# Side-chain preferences of a minibinder against a BON domain-containing protein

The target was a BON domain-containing protein from Pseudomonadota, and the sequence used may represent one domain of it.

Target sequence: MKTMTSLTTLALAAALGLGSLASPAQAQTASSSEHSSSMGQAGSDAWITTKVKTELATTKGVSSTDISVQTVDGVVTLTGVLPTKVAVKKAVAAAQSIKGVKSVDDSGLKVK

Starting minibinder, 81 residues: DFFLMVAMLIMGFLDILDTLVRRFRAGDDLRRIIRDLRRLIRDIDRGIRRMPDPEPRELLIKLRRIIVEKLEEVEEALANQ

Predicted complex (target, then binder):
């Protein structure tokens, strides 16, 4: 069964002992990742991505569901189509405000 | 690895919220969306209670606020049907 909505929530339940969404598949997937050579940087980039996504979700006038966030070596790339230039500026500012972000690549952001 | 696990936690919550917003935009069953949003809030509340580190706990609290705002929006949409 492939449910796109439960995958990372299941890892959550295992990590914090939350039992409402027991997740044998997620725990197993999280454990089986073989990205050993860049795990330290990947962890930092994952945390930055998490903070950026959360900040976008809290930013009024920006629909975080319309923006894809990717972080590689502290460089945050924002991709998506937004309704106004103001929304683009807000999205970039939100990403820039996150500690650990070296730069924000907004070349993938378009105004509708 | 504690922060990696927490990042996966919060990303999971964000992914669920994103999916529910897409279902809402697509005109899916509003009562099911409300139920799923309420469940998400309960799971986040458990995460907050069990999160000792203030930085990730504050992110969970921010995320909870966003989800509550979305829940209210969907509830209002249901009431206007």
């Amino acid at each position: 069964m492939k449910t796109m909505t439960s995958l990372t929530t299941l890892a959550l339940a295992a990590a914090l002992g939350l039992g409402s969404l027991a997740s044998p598949a997620q725990a197993q997937t999280a454990s089986s990742s073989e990205h050993s050579s860049s795990m330290g940087q990947a962890g930092s980039d994952a945390w930055i991505t998490t903070k950026v996504k959360t900040e976008l979700a809290t930013t009024k006038g920006v629909s975080s569901t319309d923006i894809s966030v990717q972080t590689v070596d502290g460089v945050v790339t924002l991709t998506g189509v937004l309704p106004t230039k103001v929304a683009v500026k807000k999205a970039v500012a939100a990403a820039q405000s996150i500690k650990g972000v070296k730069s924000v690549d907004d070349s993938g952001l378009k105004v509708k | 690895d504690f922060f990696l696990m927490v990042a996966m936690l919060i990303m999971g919550f964000l992914d669920i919220l994103d999916t529910l917003v897409r279902r809402f935009r697509a005109g899916d069953d509003l009562r099911r969306i409300i139920r799923d949003l309420r469940r998400l809030i309960r799971d986040i509340d458990r995460g907050i209670r069990r999160m000792p580190d203030p930085e990730p706990r504050e992110l969970l609290i921010k995320l909870r606020r966003i989800i509550v705002e979305k829940l209210e929006e969907v509830e209002e949409a249901l009431a206007n049907q």

The site was a largely helical surface running from target Trp47, past Thr50, Lys51, Lys53 and Thr54, to Ala57, Thr58 and a polar edge of Ser63, Thr65 and Asp66. Binder helices 1 and 3 lay against it.

Nothing was measured in the laboratory; every structure and effect described here was computed. Each candidate carried binder mutations made on the baseline, the best design up to that point, and was compared with it.

## The periphery and helix 2

Carrying Thr19Glu, the binder was predicted to bind about as well as the baseline. Thr19, on helix 1, had no stable target contact, and the glutamate only grazed target Met1 and Met4. As the pose shifted, binder Phe3 reached target Met39 and binder Val21 left target Thr65. The mutation was not kept.

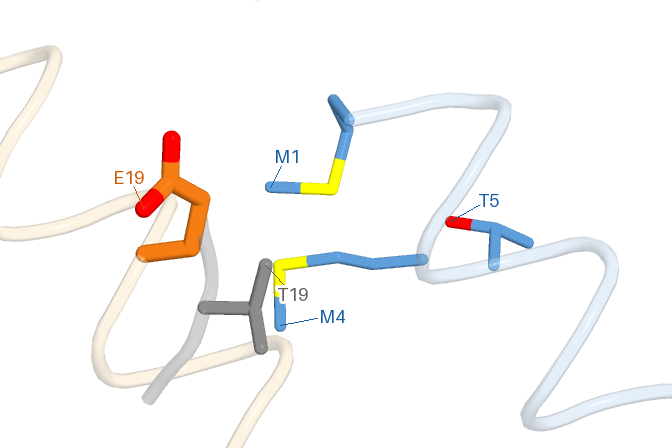
Thr19Glu with target Met1, Met4 and Thr5, showing the old side chain in gray, the new in orange and target residues in blue. Here and below, any dashes link polar atoms that lie close in one sampled model; the text counts only contacts that most of the models share.

Binding was next examined for Arg50Gly, and the computed result was parity with the baseline. Neither residue engaged the target consistently from helix 2. Glycine tends to destabilize helices, and binder Met11 lost its contact with target Lys53, yet no penalty was evident. The baseline stood.

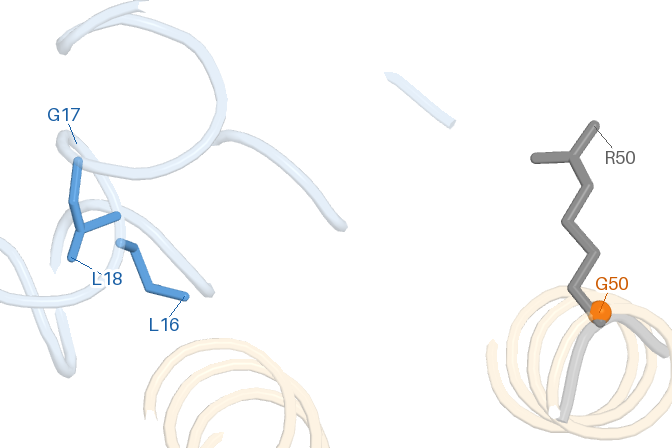
Arg50Gly with target Leu16, Gly17 and Leu18.

The candidate combining Arg46Leu and Glu69Tyr showed essentially no change in predicted affinity. These positions, on helices 2 and 3, lacked stable target contacts before and after, which may explain why their charges were dispensable. Neither mutation was retained.

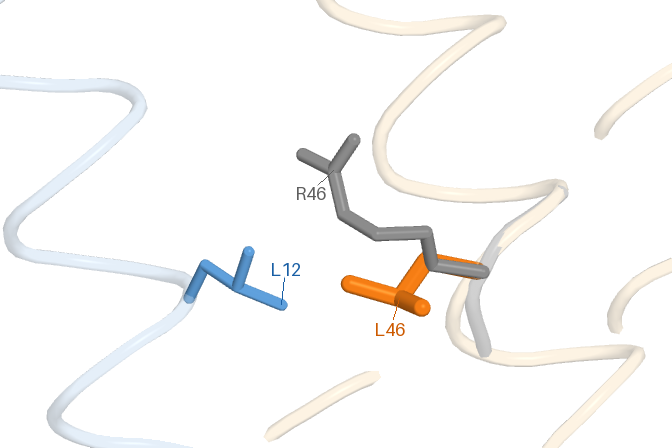
Arg46Leu with target Leu12, the old binder superimposed on the new pose.

## Helix 3 and the surroundings of target Trp47

With Ile66Val, the modelled hold on the target tightened. Valine, one carbon smaller, rested against target Ala57 and Thr58 as isoleucine had. The pose shifted, however, and binder Asp18 replaced binder Arg25 as the hydrogen-bond partner of target Thr65. The smaller side chain may have let the helices settle more favorably. This candidate became the baseline.

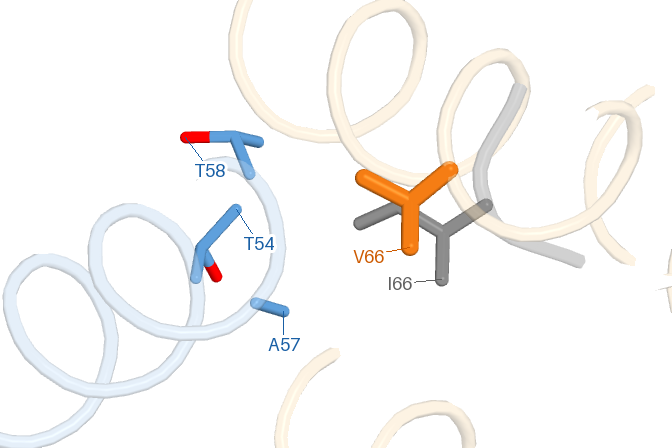
Ile66Val with target Thr54, Ala57 and Thr58.

Glu55Met was predicted to weaken binding. On helix 3, Glu55 had lain against target Trp47 and formed a salt bridge with target Lys51. Methionine preserved the tryptophan contact but had no charge to offer the lysine, the likely source of the loss. Glu55 was kept.

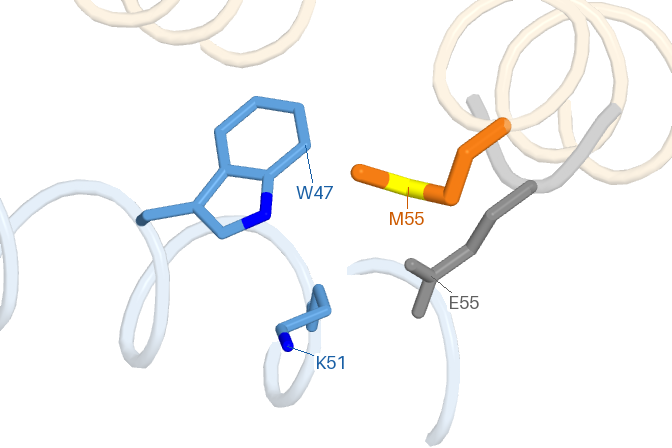
Glu55Met with target Trp47 and Lys51.

Carrying Ile10Tyr and Gly12Leu on helix 1, the binder was expected to be far weaker than the baseline. Ile10 had fitted against target Trp47 and Thr50, whereas Gly12 had no regular partner. The candidate could not be placed reliably, so its contacts were unknown. Crowding by the bulky tyrosine was plausible, but the mutations were not tested separately, and both were dropped.

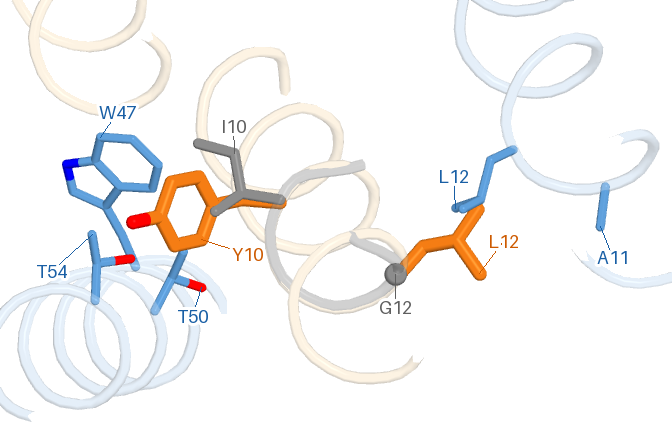
Ile10Tyr and Gly12Leu superimposed on the earlier design's pose, with target Ala11, Leu12, Trp47, Thr50 and Thr54.

For Ala7Tyr with Arg25Leu, the computed result was a large loss of binding. Ala7, on helix 1, had touched target Ala46 and Trp47, but tyrosine met only Ala46. Farther along that helix, leucine gave up the hydrogen bond to target Ser63 and the salt bridge to target Asp66. Binder Asp18 also lost its hydrogen bond, and new contacts from binder Glu55 and Lys62 evidently did not compensate. Either mutation could have been responsible, and neither was kept.

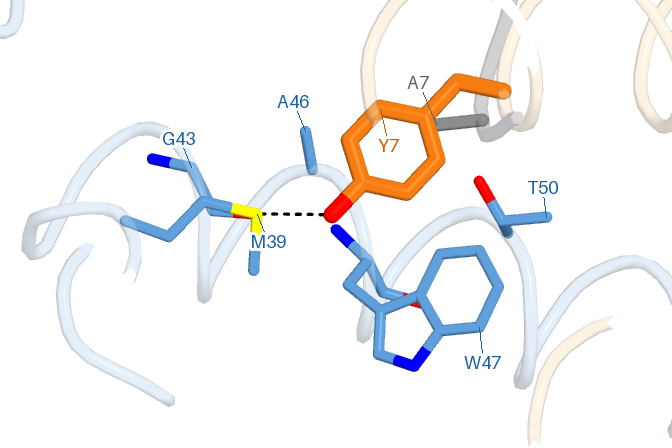
Ala7Tyr with target Met39, Gly43, Ala46, Trp47 and Thr50.

## The flank at binder position 50

The Arg50Lys candidate showed no appreciable change in predicted affinity. In the current baseline, Arg50 leaned on target Leu16, outside the main site. Lysine kept the charge but lost that contact, suggesting that the contact mattered little. The baseline stood.

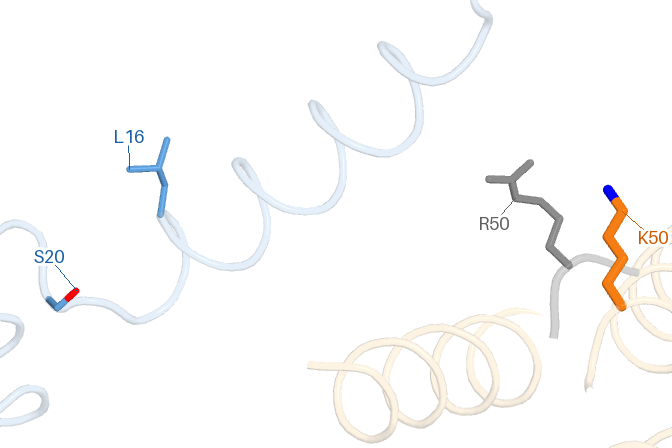
Arg50Lys with target Leu16 and Ser20.

With Arg50Glu and Glu69Ala, the modelled hold was about the same. Glutamate exchanged the contact with target Leu16 for a faint one with target Leu7, while alanine lost a marginal approach to target Lys60. Even charge reversal thus appeared tolerable at position 50. The pair was not carried forward.

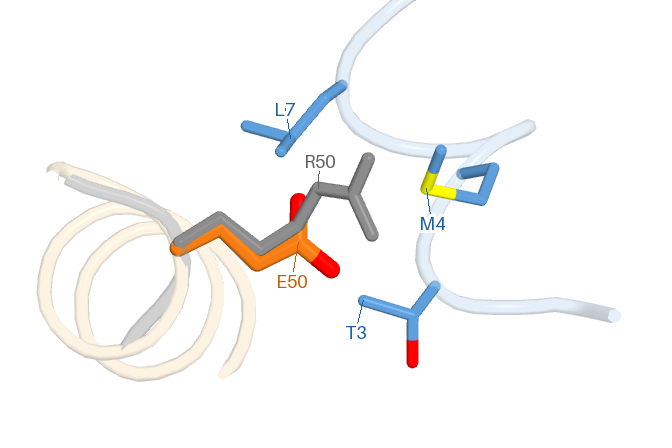
Arg50Glu with target Thr3, Met4 and Leu7, the old binder superimposed on the new pose.

## Along the target's threonines

Leu59Thr and Leu63Val together were predicted to strengthen binding greatly. On helix 3, Leu59 had contacted target Trp47, Lys51 and Thr54, and threonine retained all but Lys51. Val63 reached target Thr54, whereas Leu63 had lacked a stable partner, and binder Lys62 also settled against that threonine. Shorter, branched side chains may have allowed a closer fit around it, although neither mutation was isolated. Both entered the baseline.

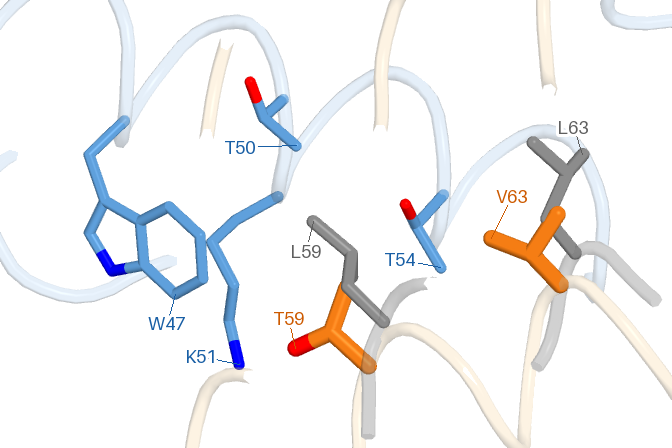
Leu59Thr and Leu63Val with target Trp47, Thr50, Lys51 and Thr54.

Carrying Arg22Gln and Val66Glu, the binder was predicted to be much weaker. Arg22, on helix 1, had rested on target Thr65, and Val66 on target Ala57 and Thr58, but their replacements merely brushed these partners. Binder Asp18 lost its hydrogen bond, Val21 its packing and Arg25 its salt bridge. A carboxylate probably suited the small, methyl-bearing patch poorly, though Gln22 may have contributed. Both mutations were discarded.

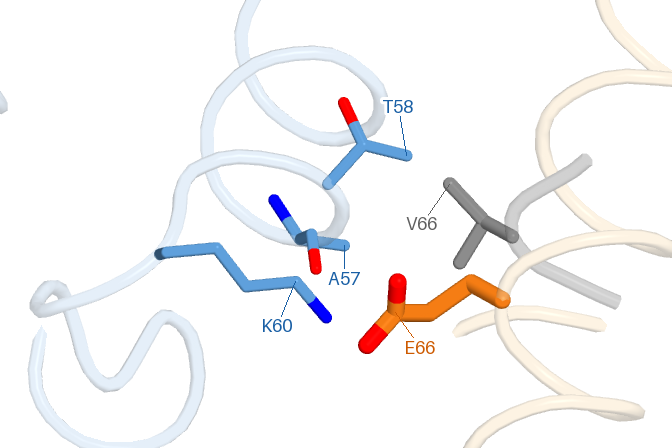
Val66Glu with target Ala57, Thr58 and Lys60.

For Ile10Asn, the computed result was a large loss relative to the baseline. Asparagine still met target Thr50 but no longer reached target Trp47. This single mutation suggested that position 10 needed a nonpolar surface against the indole ring, and the earlier tyrosine candidate hinted that shape mattered too. Ile10 was retained.

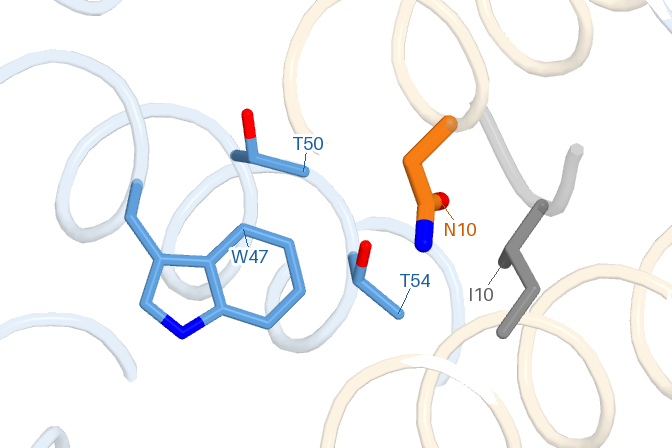
Ile10Asn with target Trp47, Thr50 and Thr54.

## The N-terminal half of helix 1 and its neighbors

The candidate with Phe3Tyr and Arg39Tyr showed little change in predicted affinity. Either aromatic ring at position 3 lay against target Trp47, so the hydroxyl seemed to add little. Position 39, on helix 2, made no lasting contact in either form. The baseline remained.

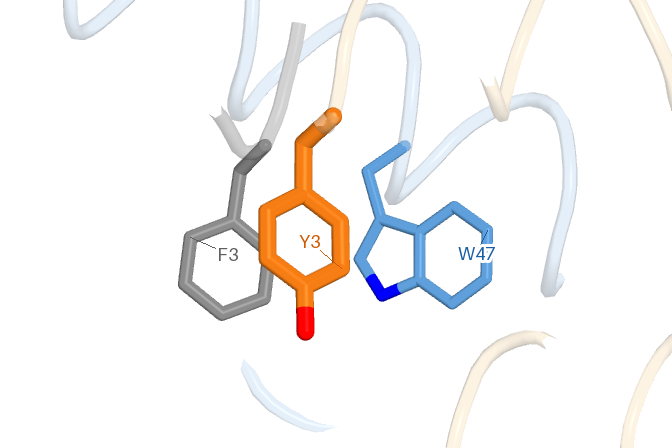
Phe3Tyr with target Trp47.

With Phe3Ile and Thr59Leu, the modelled hold was essentially unchanged. Isoleucine maintained the contact with target Trp47, and the restored leucine added target Lys51 to Trp47 and Thr54. Tolerance of this reversal pointed toward Val63 as the main source of the earlier gain, although the accompanying mutation left that uncertain. Neither was adopted.

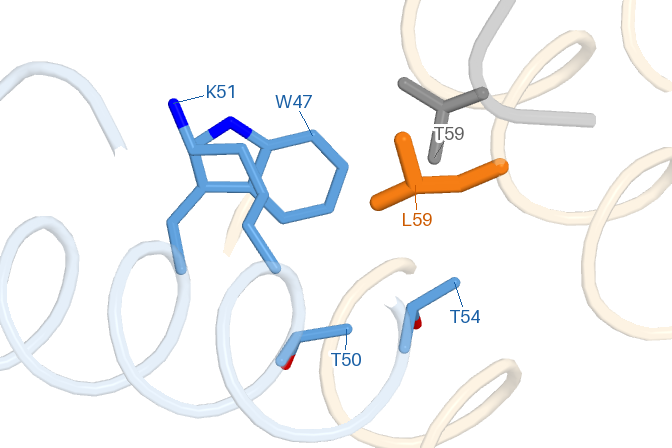
Thr59Leu with target Trp47, Thr50, Lys51 and Thr54.

Met11Leu with Ile16Arg was predicted to strengthen binding. In the baseline, Met11 contacted only target Thr50, whereas leucine also met target Lys53, perhaps fitting the lysine's aliphatic stem better. Position 16 had no stable target contact before or after. The contacts therefore implicated Leu11 without excluding an indirect effect of Arg16. Both joined the baseline.

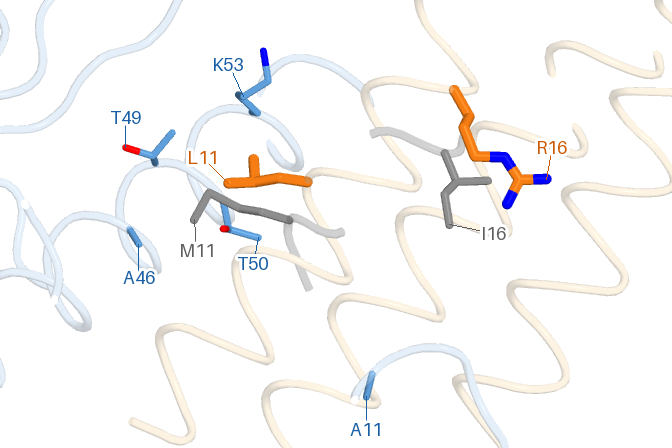
Met11Leu and Ile16Arg with target Ala11, Ala46, Thr49, Thr50 and Lys53.

Carrying Ala7Val and Pro56Met, the binder was expected to be weaker than the baseline. Position 7 still touched target Ala46 and Trp47, and position 56, on helix 3, still touched Trp47, so these contacts did not explain the loss. The shifted pose brought binder Lys62 near target Lys51, possibly introducing repulsion. The pair was set aside.

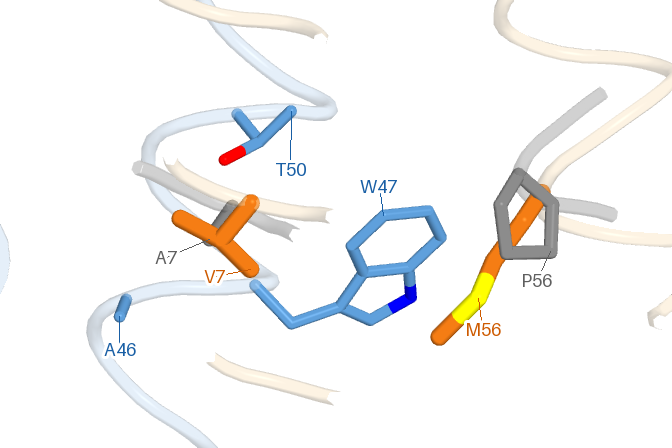
Ala7Val and Pro56Met with target Ala46, Trp47 and Thr50.

For Ala7Leu with Arg25Ala, the computed result was a large loss of binding. Leucine kept the contacts with target Ala46 and Trp47, but alanine could not reproduce the arginine's bonds to target Ser63 and Asp66. Binder Asp18 and Arg22 lost interactions with target Thr65, and binder Leu11 left target Lys53. New contacts, from binder Leu14 to target Thr54 and binder Lys62 to target Glu55, apparently fell short of compensating. Added bulk, lost polar bonds or both could have been responsible, and the baseline stood.

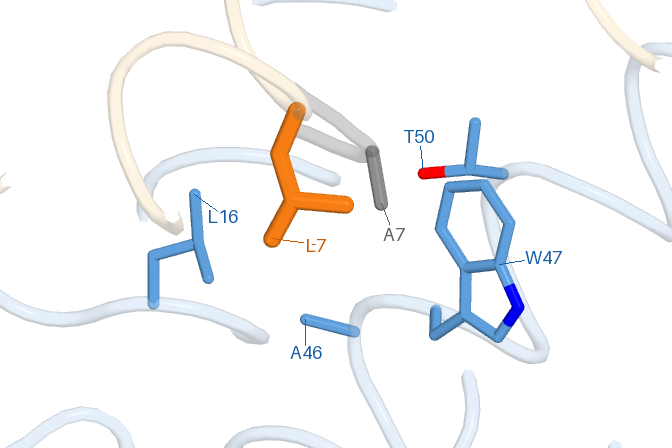
Ala7Leu with target Leu16, Ala46, Trp47 and Thr50.

The candidate with Asp1Ser and Phe3Ile roughly matched the baseline in predicted affinity. Serine, in the N-terminal loop, lost the aspartate's glancing contacts with target Met39, Gly40 and Gly43. Isoleucine kept target Trp47 and added Gly43, again suggesting that position 3 did not need a ring. Neither mutation was kept.

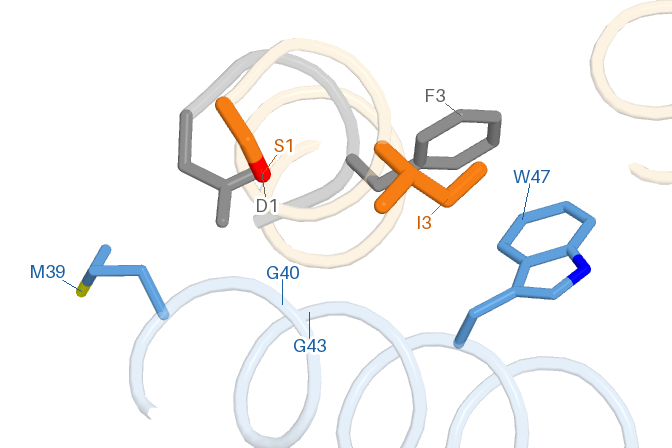
Phe3Ile and Asp1Ser with target Met39, Gly40, Gly43 and Trp47.

## The interface as a whole

The best design overall carried Met11Leu, Ile16Arg, Leu59Thr, Leu63Val and Ile66Val. It was predicted to bind far better than the start, and its interface was modelled with confidence.

Final sequence: DFFLMVAMLILGFLDRLDTLVRRFRAGDDLRRIIRDLRRLIRDIDRGIRRMPDPEPRETLIKVRRVIVEKLEEVEEALANQ

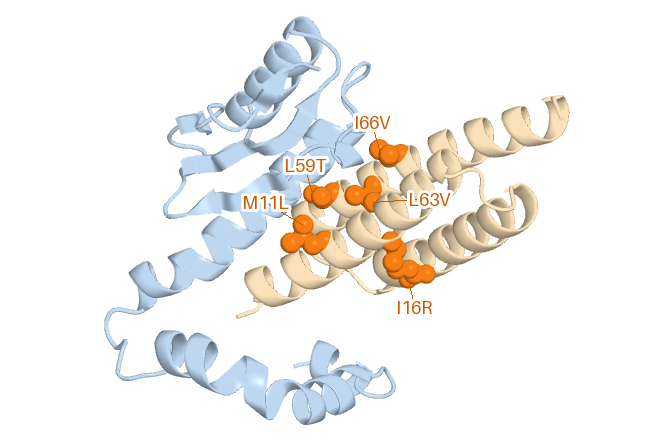
The final complex, with the target in pale blue, the binder in pale orange and side chains that differ from the start as orange spheres.

The predictions favored largely nonpolar packing around target Trp47, supplied by binder Phe3, Val6, Ala7, Ile10 and Pro56, with binder Glu55 pairing with target Lys51. Position 3 accepted aromatic or aliphatic side chains, whereas position 10 fared best as isoleucine. Binder Leu11 and Leu14 covered target Lys53. Along helix 3, compact valines at 63 and 66 suited target Thr54, Ala57 and Thr58, while position 59 appeared to accept threonine or leucine. At the polar edge, the favored arrangement bonded binder Asp18 to target Thr65, and binder Arg25 to target Ser63 and Asp66.

Mutations at binder positions 1, 19, 39, 46, 50 and 69 made little computed difference. The predictions argued most directly against a small polar residue at 10 and against removing the charge at 55. On the less certain evidence of paired mutations, they also disfavored enlarging Ala7 or Ile10, replacing Arg25 with a nonpolar residue, and placing a negative charge at 66.